Client: My target is a DUF3253 domain-containing protein from Bacteroidota, possibly just one domain of it: MPQHTDISASILLTATQRGPEKSTCPSEIARKLFPGDWRGHMTEVVDAAIDLHHQGKVMITQKGAAVDVNHIKGPIRIKII

My starting design is an antibody Fv, with heavy (HC) and light (LC) chains numbered sequentially: VH: QVQLQQPGAEVVKPGASVRLSCKASGYDFTDHYLNWVKQRPGQGLEWIGNIYAKEDEVNHNEKFKSKATLTADTSSSTAYMQLSSLTSDDSAVYYCARLAINRYQKDYWGQGTTLTVSS VL: DVQMTQSPASLSVSVGETVTITCRASENINRYLAWYQQKQGKSPQLLVYAASNLEAGVPSRFSGSGSGTQYSLKINSLQSEDFGSYYCQHFLGLPLTFGSGTKLEIK

Predicted starting complex, target first:
Amino acid sequence: MPQHTDISASILLTATQRGPEKSTCPSEIARKLFPGDWRGHMTEVVDAAIDLHHQGKVMITQKGAAVDVNHIKGPIRIKII
Amino acid sequence: QVQLQQPGAEVVKPGASVRLSCKASGYDFTDHYLNWVKQRPGQGLEWIGNIYAKEDEVNHNEKFKSKATLTADTSSSTAYMQLSSLTSDDSAVYYCARLAINRYQKDYWGQGTTLTVSS
Amino acid sequence: DVQMTQSPASLSVSVGETVTITCRASENINRYLAWYQQKQGKSPQLLVYAASNLEAGVPSRFSGSGSGTQYSLKINSLQSEDFGSYYCQHFLGLPLTFGSGTKLEIK
């Protein structure tokens, strides 16, 4: 079972492969790590993305703008920084 | 090389509609937000909205939600903005832009379309 | 919606002078702020992103600073090519909003 650190590593790898001008999303990560039950792991992926944001490693966006990570509502995208 | 091409000018009558185009090249058109920005003569900039064609996502500034309809044709990499019920207040330069939101992105702007609403 | 209050509206200054343009956001925007230069008849060009990072190719006489609700663009040793309009723009959430602009005229 992928752990929080495995999720964080997958986010970083995928966001890096997309490059700084593109983005990934939690569903892309969840489908990669939890192919049989990706919807059930979306919260864990979002939590890992927020941790990476606090570490200064990714930027979380919504609808083409930055987002306040304390007030996320709806789908996000994740960009390498 | 990223380019956003817009026609230079459009002249239309009050009450009509117009569809402004923005043809993108040099990047994956569907996987970036494309923004529309209005600038009235001698005035500042207003964000109208954006489109993300990969997800069929459109977001509007509430001020423009009933005025502007944003669409895209992925086969031609062209974004469109239709402006309806035109008045003299709609006379402006309209830009399409791919806006940077982090320190590694670059901004790309079209050259703008000057729309004149004239009787 | 976040409102951006930009000042001054215009300045008339000489080459070699130093200028500061300010923007105040109606709420904390966490340094998600850009500065644009617009020459007459041209599209806006990005100068500074994320409050303080110069875009590639922008002269080092430009600098951005600020945090929270207060932000500034400083132009040291003004050159004749610096005239035009300057706008701040926030990008924390939608709608994106611009400051009202500062028209910089060279004497």

Where is the site?

Consultant: It spans two stretches of the target, R18 to K22 and M59 to D68, plus strand residues around K79. Every structure here, and every gain, loss or tie, is a computational estimate rather than a measurement.

Client: LC G93, in CDR-L3, makes a backbone hydrogen bond with target A66. Is LC G93P a stronger binder?

Consultant: No, it is predicted to be far weaker, with no reliable binding pose. Proline lacks a backbone NH and restricts the loop's shape, either of which could spoil the pairing with A66.

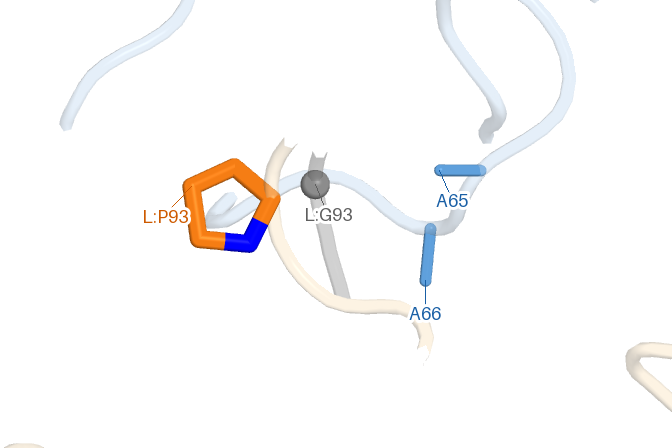
LC G93P beside target A65 and A66, with the old side chain gray, the new one orange and target residues blue. Only one of the repeated predictions is pictured each time, with dashes for its possible hydrogen bonds; the discussion ignores those that don't recur across predictions.

Client: HC Y52, in CDR-H2, only grazes target R77. Tell me what HC Y52F does to affinity.

Consultant: Predicted affinity is about unchanged. Phenylalanine rests against R77, and HC E55 gains a salt bridge to it. However, HC K54 also approaches that positive charge, and HC I101 loses target K79. The hydroxyl seems dispensable.

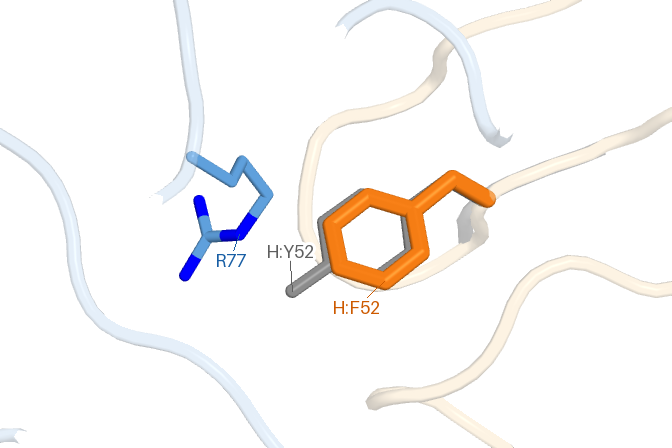
HC Y52F beside target R77.

Client: HC I101, in CDR-H3, sits against target T61, G64 and K79. Does HC I101L undermine what the current lead does well?

Consultant: No, it keeps pace in the predictions. Leucine retains T61 and trades the other two for M59 and A65, so either branched hydrophobic shape appears to fit.

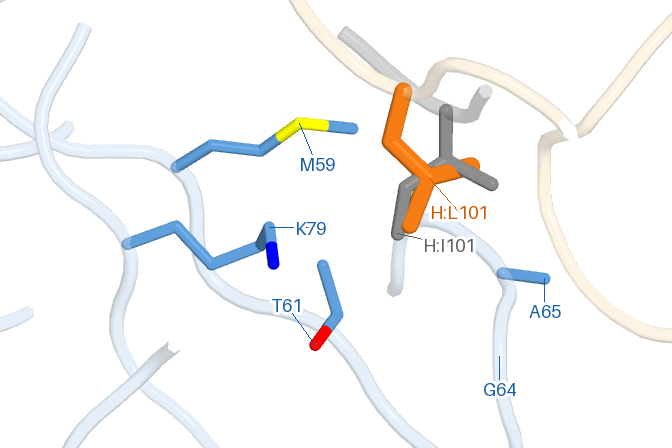
HC I101L with target M59, T61, G64, A65 and K79.

Client: HC Y33, in CDR-H1, lies against target K63 and G64. How would you characterise the impact of HC Y33N on the bound state?

Consultant: The modelled bound state is destabilised. Asparagine keeps only G64. The HC D31 salt bridge to target R18 goes too, as do HC contacts with target K79 and E21. The ring probably covers K63 in a way a short amide cannot.

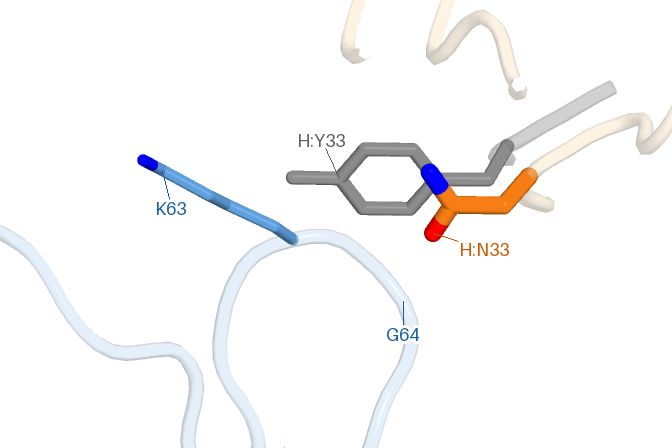
HC Y33N beside target K63 and G64.

Client: HC N102, in CDR-H3, leans on target I81. Is HC N102S a stronger binder?

Consultant: Yes, it is predicted to be stronger, and it becomes the current lead. Serine merely brushes target P20, M59, K79 and I81, while HC I101 loses K79, so contacts don't explain the gain. Perhaps a smaller polar group is easier to accommodate here.

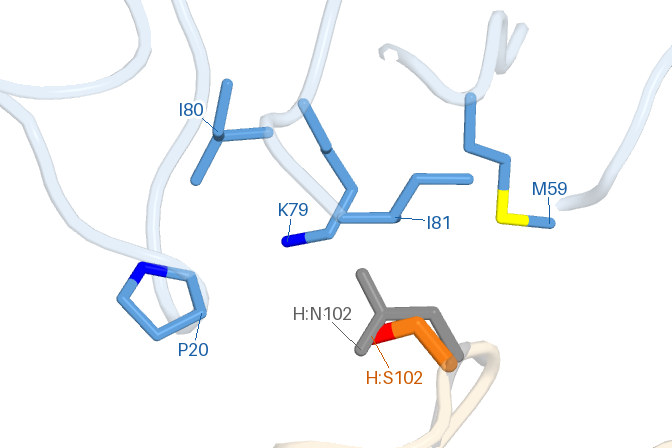
HC N102S among target P20, M59, K79, I80 and I81.

Client: With HC N102S carried forward, LC F91 in CDR-L3 hydrogen-bonds to target A66, backbone to backbone. What does LC F91W do to affinity?

Consultant: It lowers predicted affinity, even though tryptophan keeps that bond and adds contact with target M59 and A66. The larger ring may sit awkwardly between the loops. More contact need not mean a better fit.

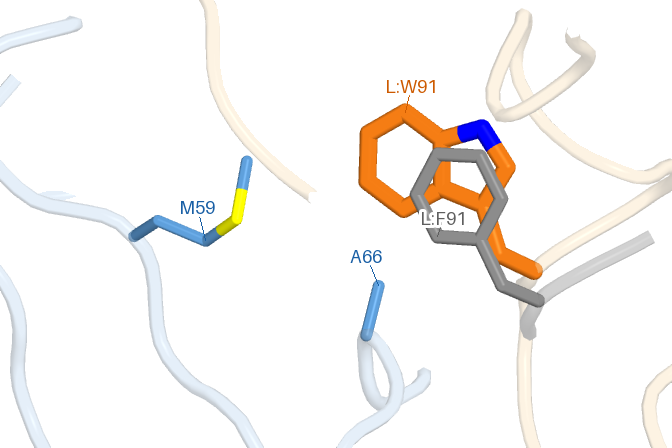
LC F91W beside target M59 and A66.

Client: HC Q105, in CDR-H3, touches target E21 and K79. Does HC Q105M undermine the current lead?

Consultant: No, it is expected to hold level, so glutamine stays. Methionine touches the same pair, while HC H32 and the HC K106 backbone gain contacts with E21. Side-chain reach seems to matter more than the amide.

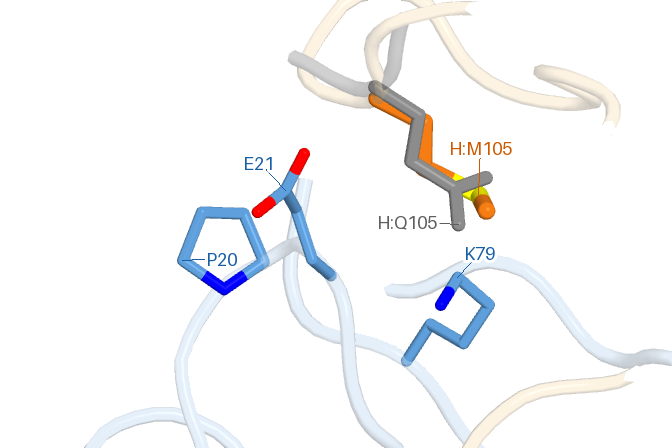
HC Q105M with target P20, E21 and K79.

Client: HC N50, in CDR-H2, hydrogen-bonds to the backbone of target K63. How does HC N50G affect the bound state?

Consultant: It is greatly destabilised in the prediction, and no convincing pose emerges. Glycine has no side chain to offer that bond, which likely helps locate the target loop.

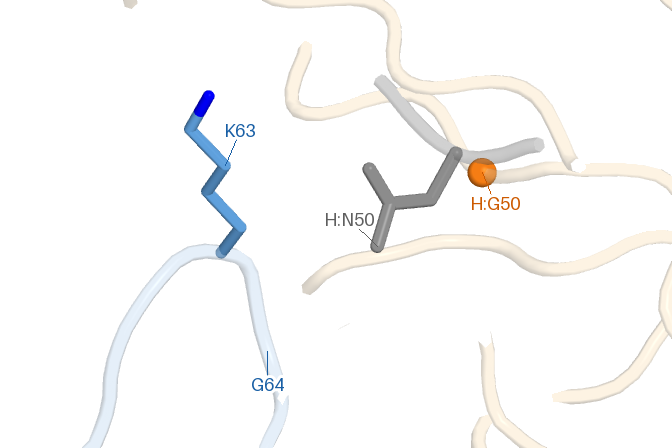
HC N50G beside target K63 and G64.

Client: LC L94, in CDR-L3, nestles against target K63 and A65. Is LC L94W a stronger binder?

Consultant: No, predicted binding is much weaker, and the placement on the target becomes uncertain. Tryptophan is probably too bulky for a spot where the two loops meet closely.

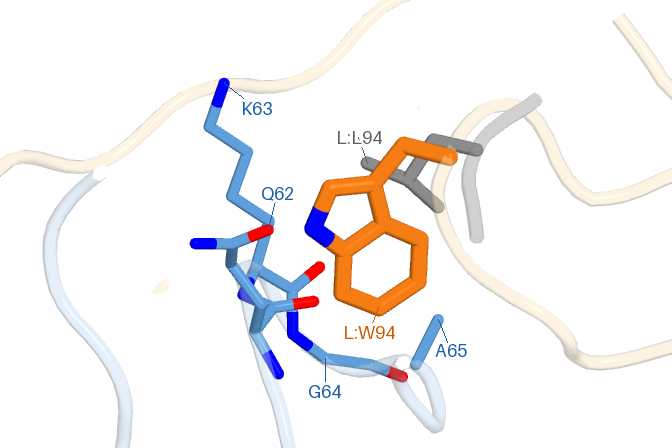
LC L94W laid onto the earlier design's pose, with target Q62, K63, G64 and A65.

Client: Back to HC N50 and its bond to the target K63 backbone. Tell me what HC N50D does to affinity.

Consultant: It lowers predicted affinity sharply. Aspartate hardly reaches target K63 and G64. It matches asparagine in size but cannot normally donate a hydrogen bond. Together with the glycine mutant, this suggests the backbone there needs a donor, and the nearby lysine's charge is no compensation.

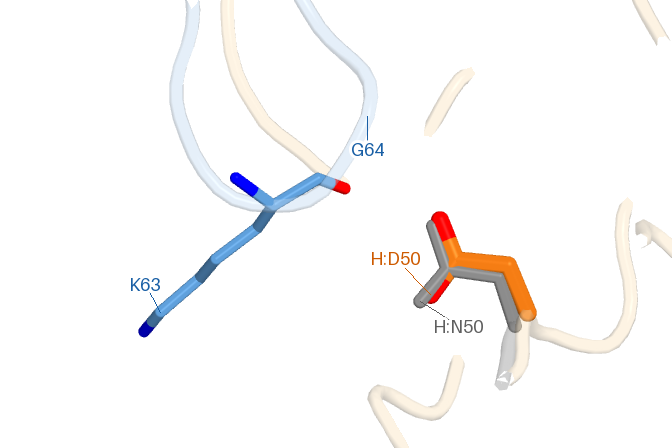
HC N50D beside target K63 and G64.

Client: HC H32, in CDR-H1, hydrogen-bonds to the backbone of target E21 and touches K22. Does HC H32R undermine the current lead?

Consultant: Yes, the prediction sets it back. Arginine forms a salt bridge with E21, and CDR-H3 gains hydrogen bonds to target P20 and E21. But both histidine contacts vanish, and HC D28 stops resting against K22. The compact ring's fit seems worth more than an exposed charge pair.

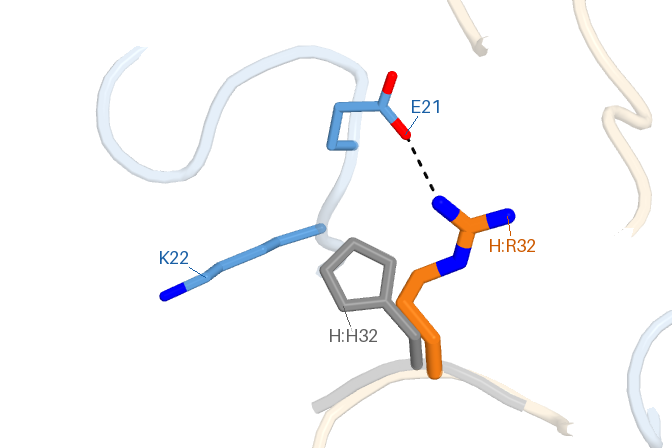
HC H32R beside target E21 and K22.

Client: Returning to HC Y33, against target K63 and G64, how would you characterise the impact of HC Y33V?

Consultant: The computed bound state is severely destabilised, leaving no dependable pose. Neither a small polar residue nor a small hydrophobic one replaces tyrosine, which points to a need for its long, flat side chain.

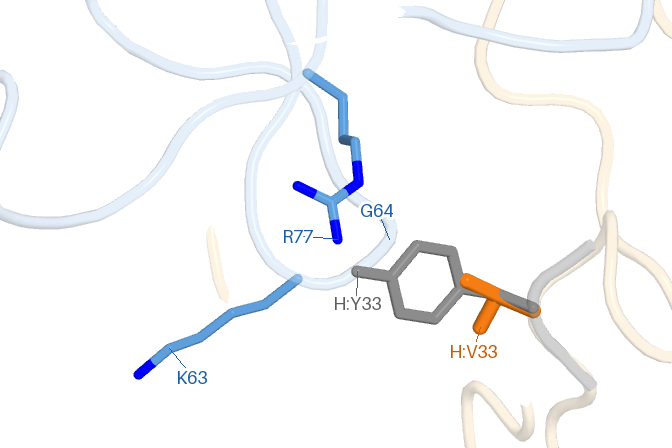
HC Y33V with target K63, G64 and R77.

Client: HC K54, in CDR-H2, sits near target R18, another positive charge. Is HC K54G a stronger binder?

Consultant: No, it is predicted to be weaker. Glycine has no lasting target contact, and HC D28 loses both its packing and its salt bridge with target K22. Any relief from repulsion is apparently outweighed by disturbance to neighbouring CDR-H1.

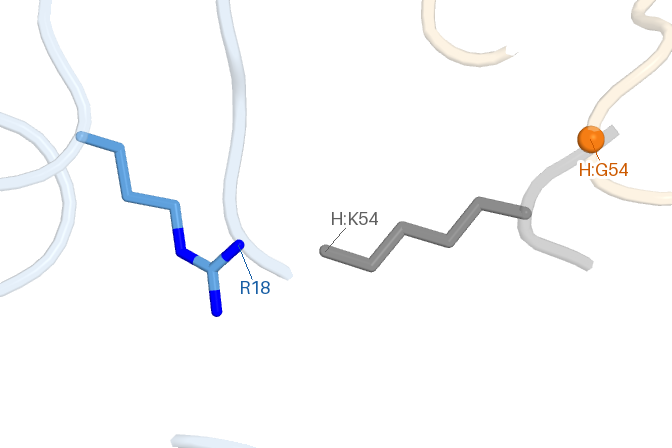
HC K54G near target R18.

Client: And HC Y52 again, with its light touch on target R77: what does HC Y52E do to affinity?

Consultant: Predicted affinity falls. Glutamate forms no stable pair with R77. HC I101 gains target G64, but the salt bridges from HC D28 to K22 and HC D31 to R18 disappear. Since phenylalanine is tolerated, the ring may support the surrounding loops.

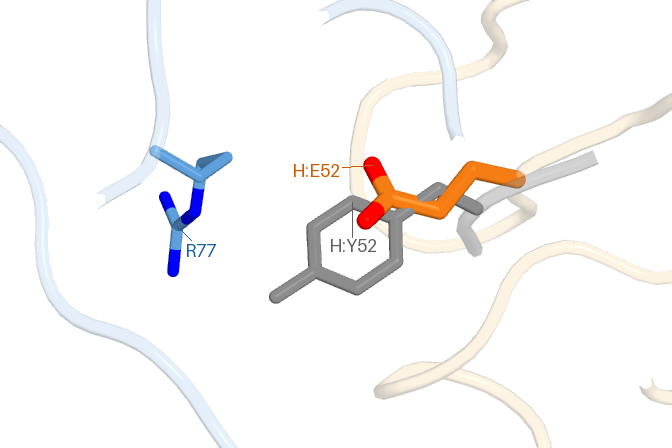
HC Y52E near target R77.

Client: Does HC K54R, which keeps the positive charge near target R18, undermine the current lead?

Consultant: Yes, it is predicted to. Arginine finds no consistent partner, and those same two salt bridges are lost. Glycine and arginine both disturb CDR-H1 contacts, so lysine may help indirectly, though its own contacts don't show how.

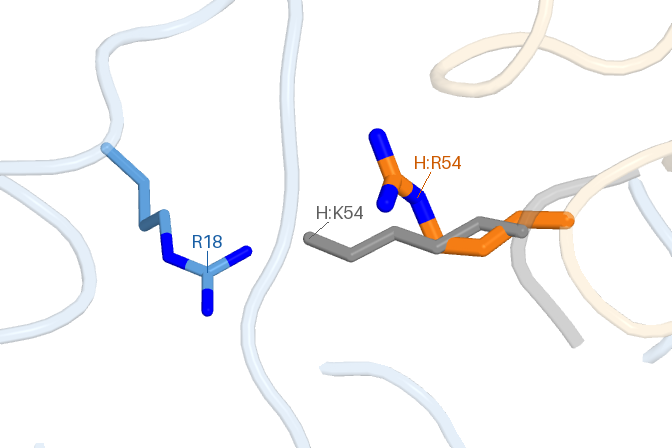
HC K54R near target R18.

Client: LC F91 has that backbone bond to target A66. What is the impact of LC F91I on the bound state?

Consultant: The modelled complex is destabilised. The bond survives, so the contacts leave the drop unexplained. With tryptophan also faring worse, phenylalanine's particular size and shape may best support the loop.

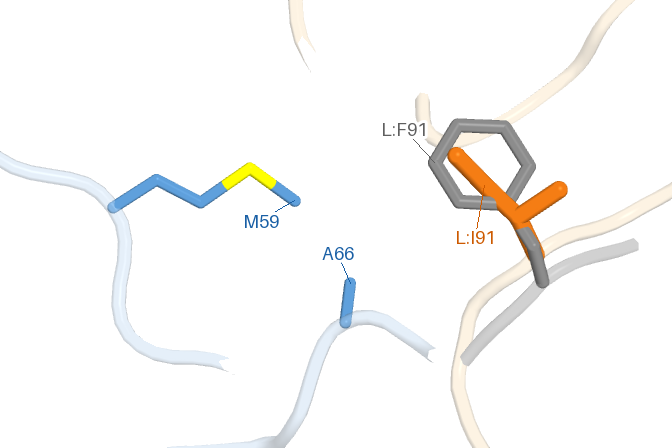
LC F91I beside target M59 and A66.

Client: LC N30, in CDR-L1, has no persistent contact with the target. Is LC N30Q a stronger binder?

Consultant: Yes, it is predicted to be stronger, and it becomes the current lead. Glutamine hydrogen-bonds to target D68. Its extra methylene probably brings the amide within reach without disturbing other contacts.

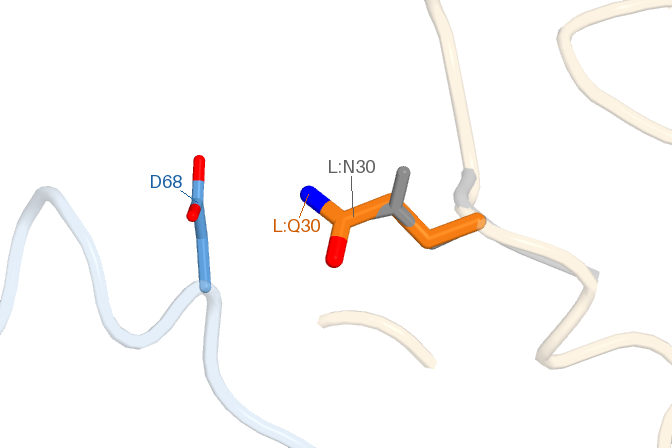
LC N30Q beside target D68.

Client: Which design comes out best overall?

Consultant: HC N102S + LC N30Q. It is predicted to bind far better than the starting design, with moderate confidence in the modelled interface. Its sequence is: VH: QVQLQQPGAEVVKPGASVRLSCKASGYDFTDHYLNWVKQRPGQGLEWIGNIYAKEDEVNHNEKFKSKATLTADTSSSTAYMQLSSLTSDDSAVYYCARLAISRYQKDYWGQGTTLTVSS VL: DVQMTQSPASLSVSVGETVTITCRASENIQRYLAWYQQKQGKSPQLLVYAASNLEAGVPSRFSGSGSGTQYSLKINSLQSEDFGSYYCQHFLGLPLTFGSGTKLEIK

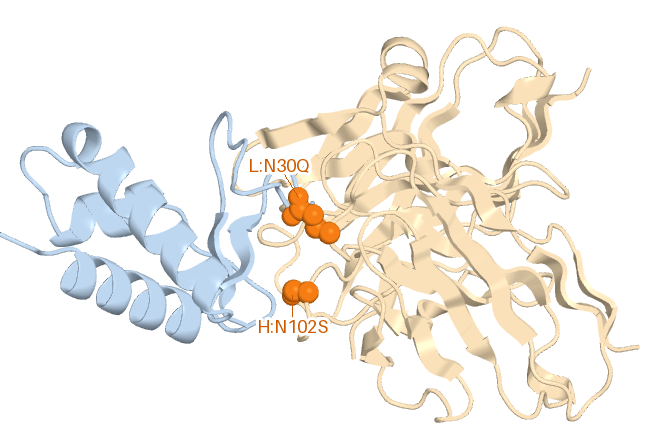
The whole final complex, with the target pale blue, the binder pale orange and the side chains that differ from the start as orange spheres.

Client: What does this target want from a binder?

Consultant: Above all, the predictions favor a close fit around the target's K63 to A66 loop. That means a hydrogen-bond donor at HC N50, an aromatic ring at HC Y33, a moderately sized hydrophobic residue at LC L94, and backbone pairing with A66 through LC F91 and G93.

Around target R18, E21 and K22, the favored models keep salt bridges from HC D31, R98 and D28, with histidine at HC 32. An aromatic residue at HC 52 and lysine at HC 54 seem to support that network. The predictions also favor a small serine at HC 102 and a glutamine at LC 30 that reaches target D68, while tolerating leucine at HC 101 and methionine at HC 105.

They argue against proline at LC 93, tryptophan at LC 91 or 94, smaller residues at HC 33 or LC 91, and losing the amide at HC 50. Adding a charge just because an opposite one lies nearby is not favored at HC 32, 50 or 52.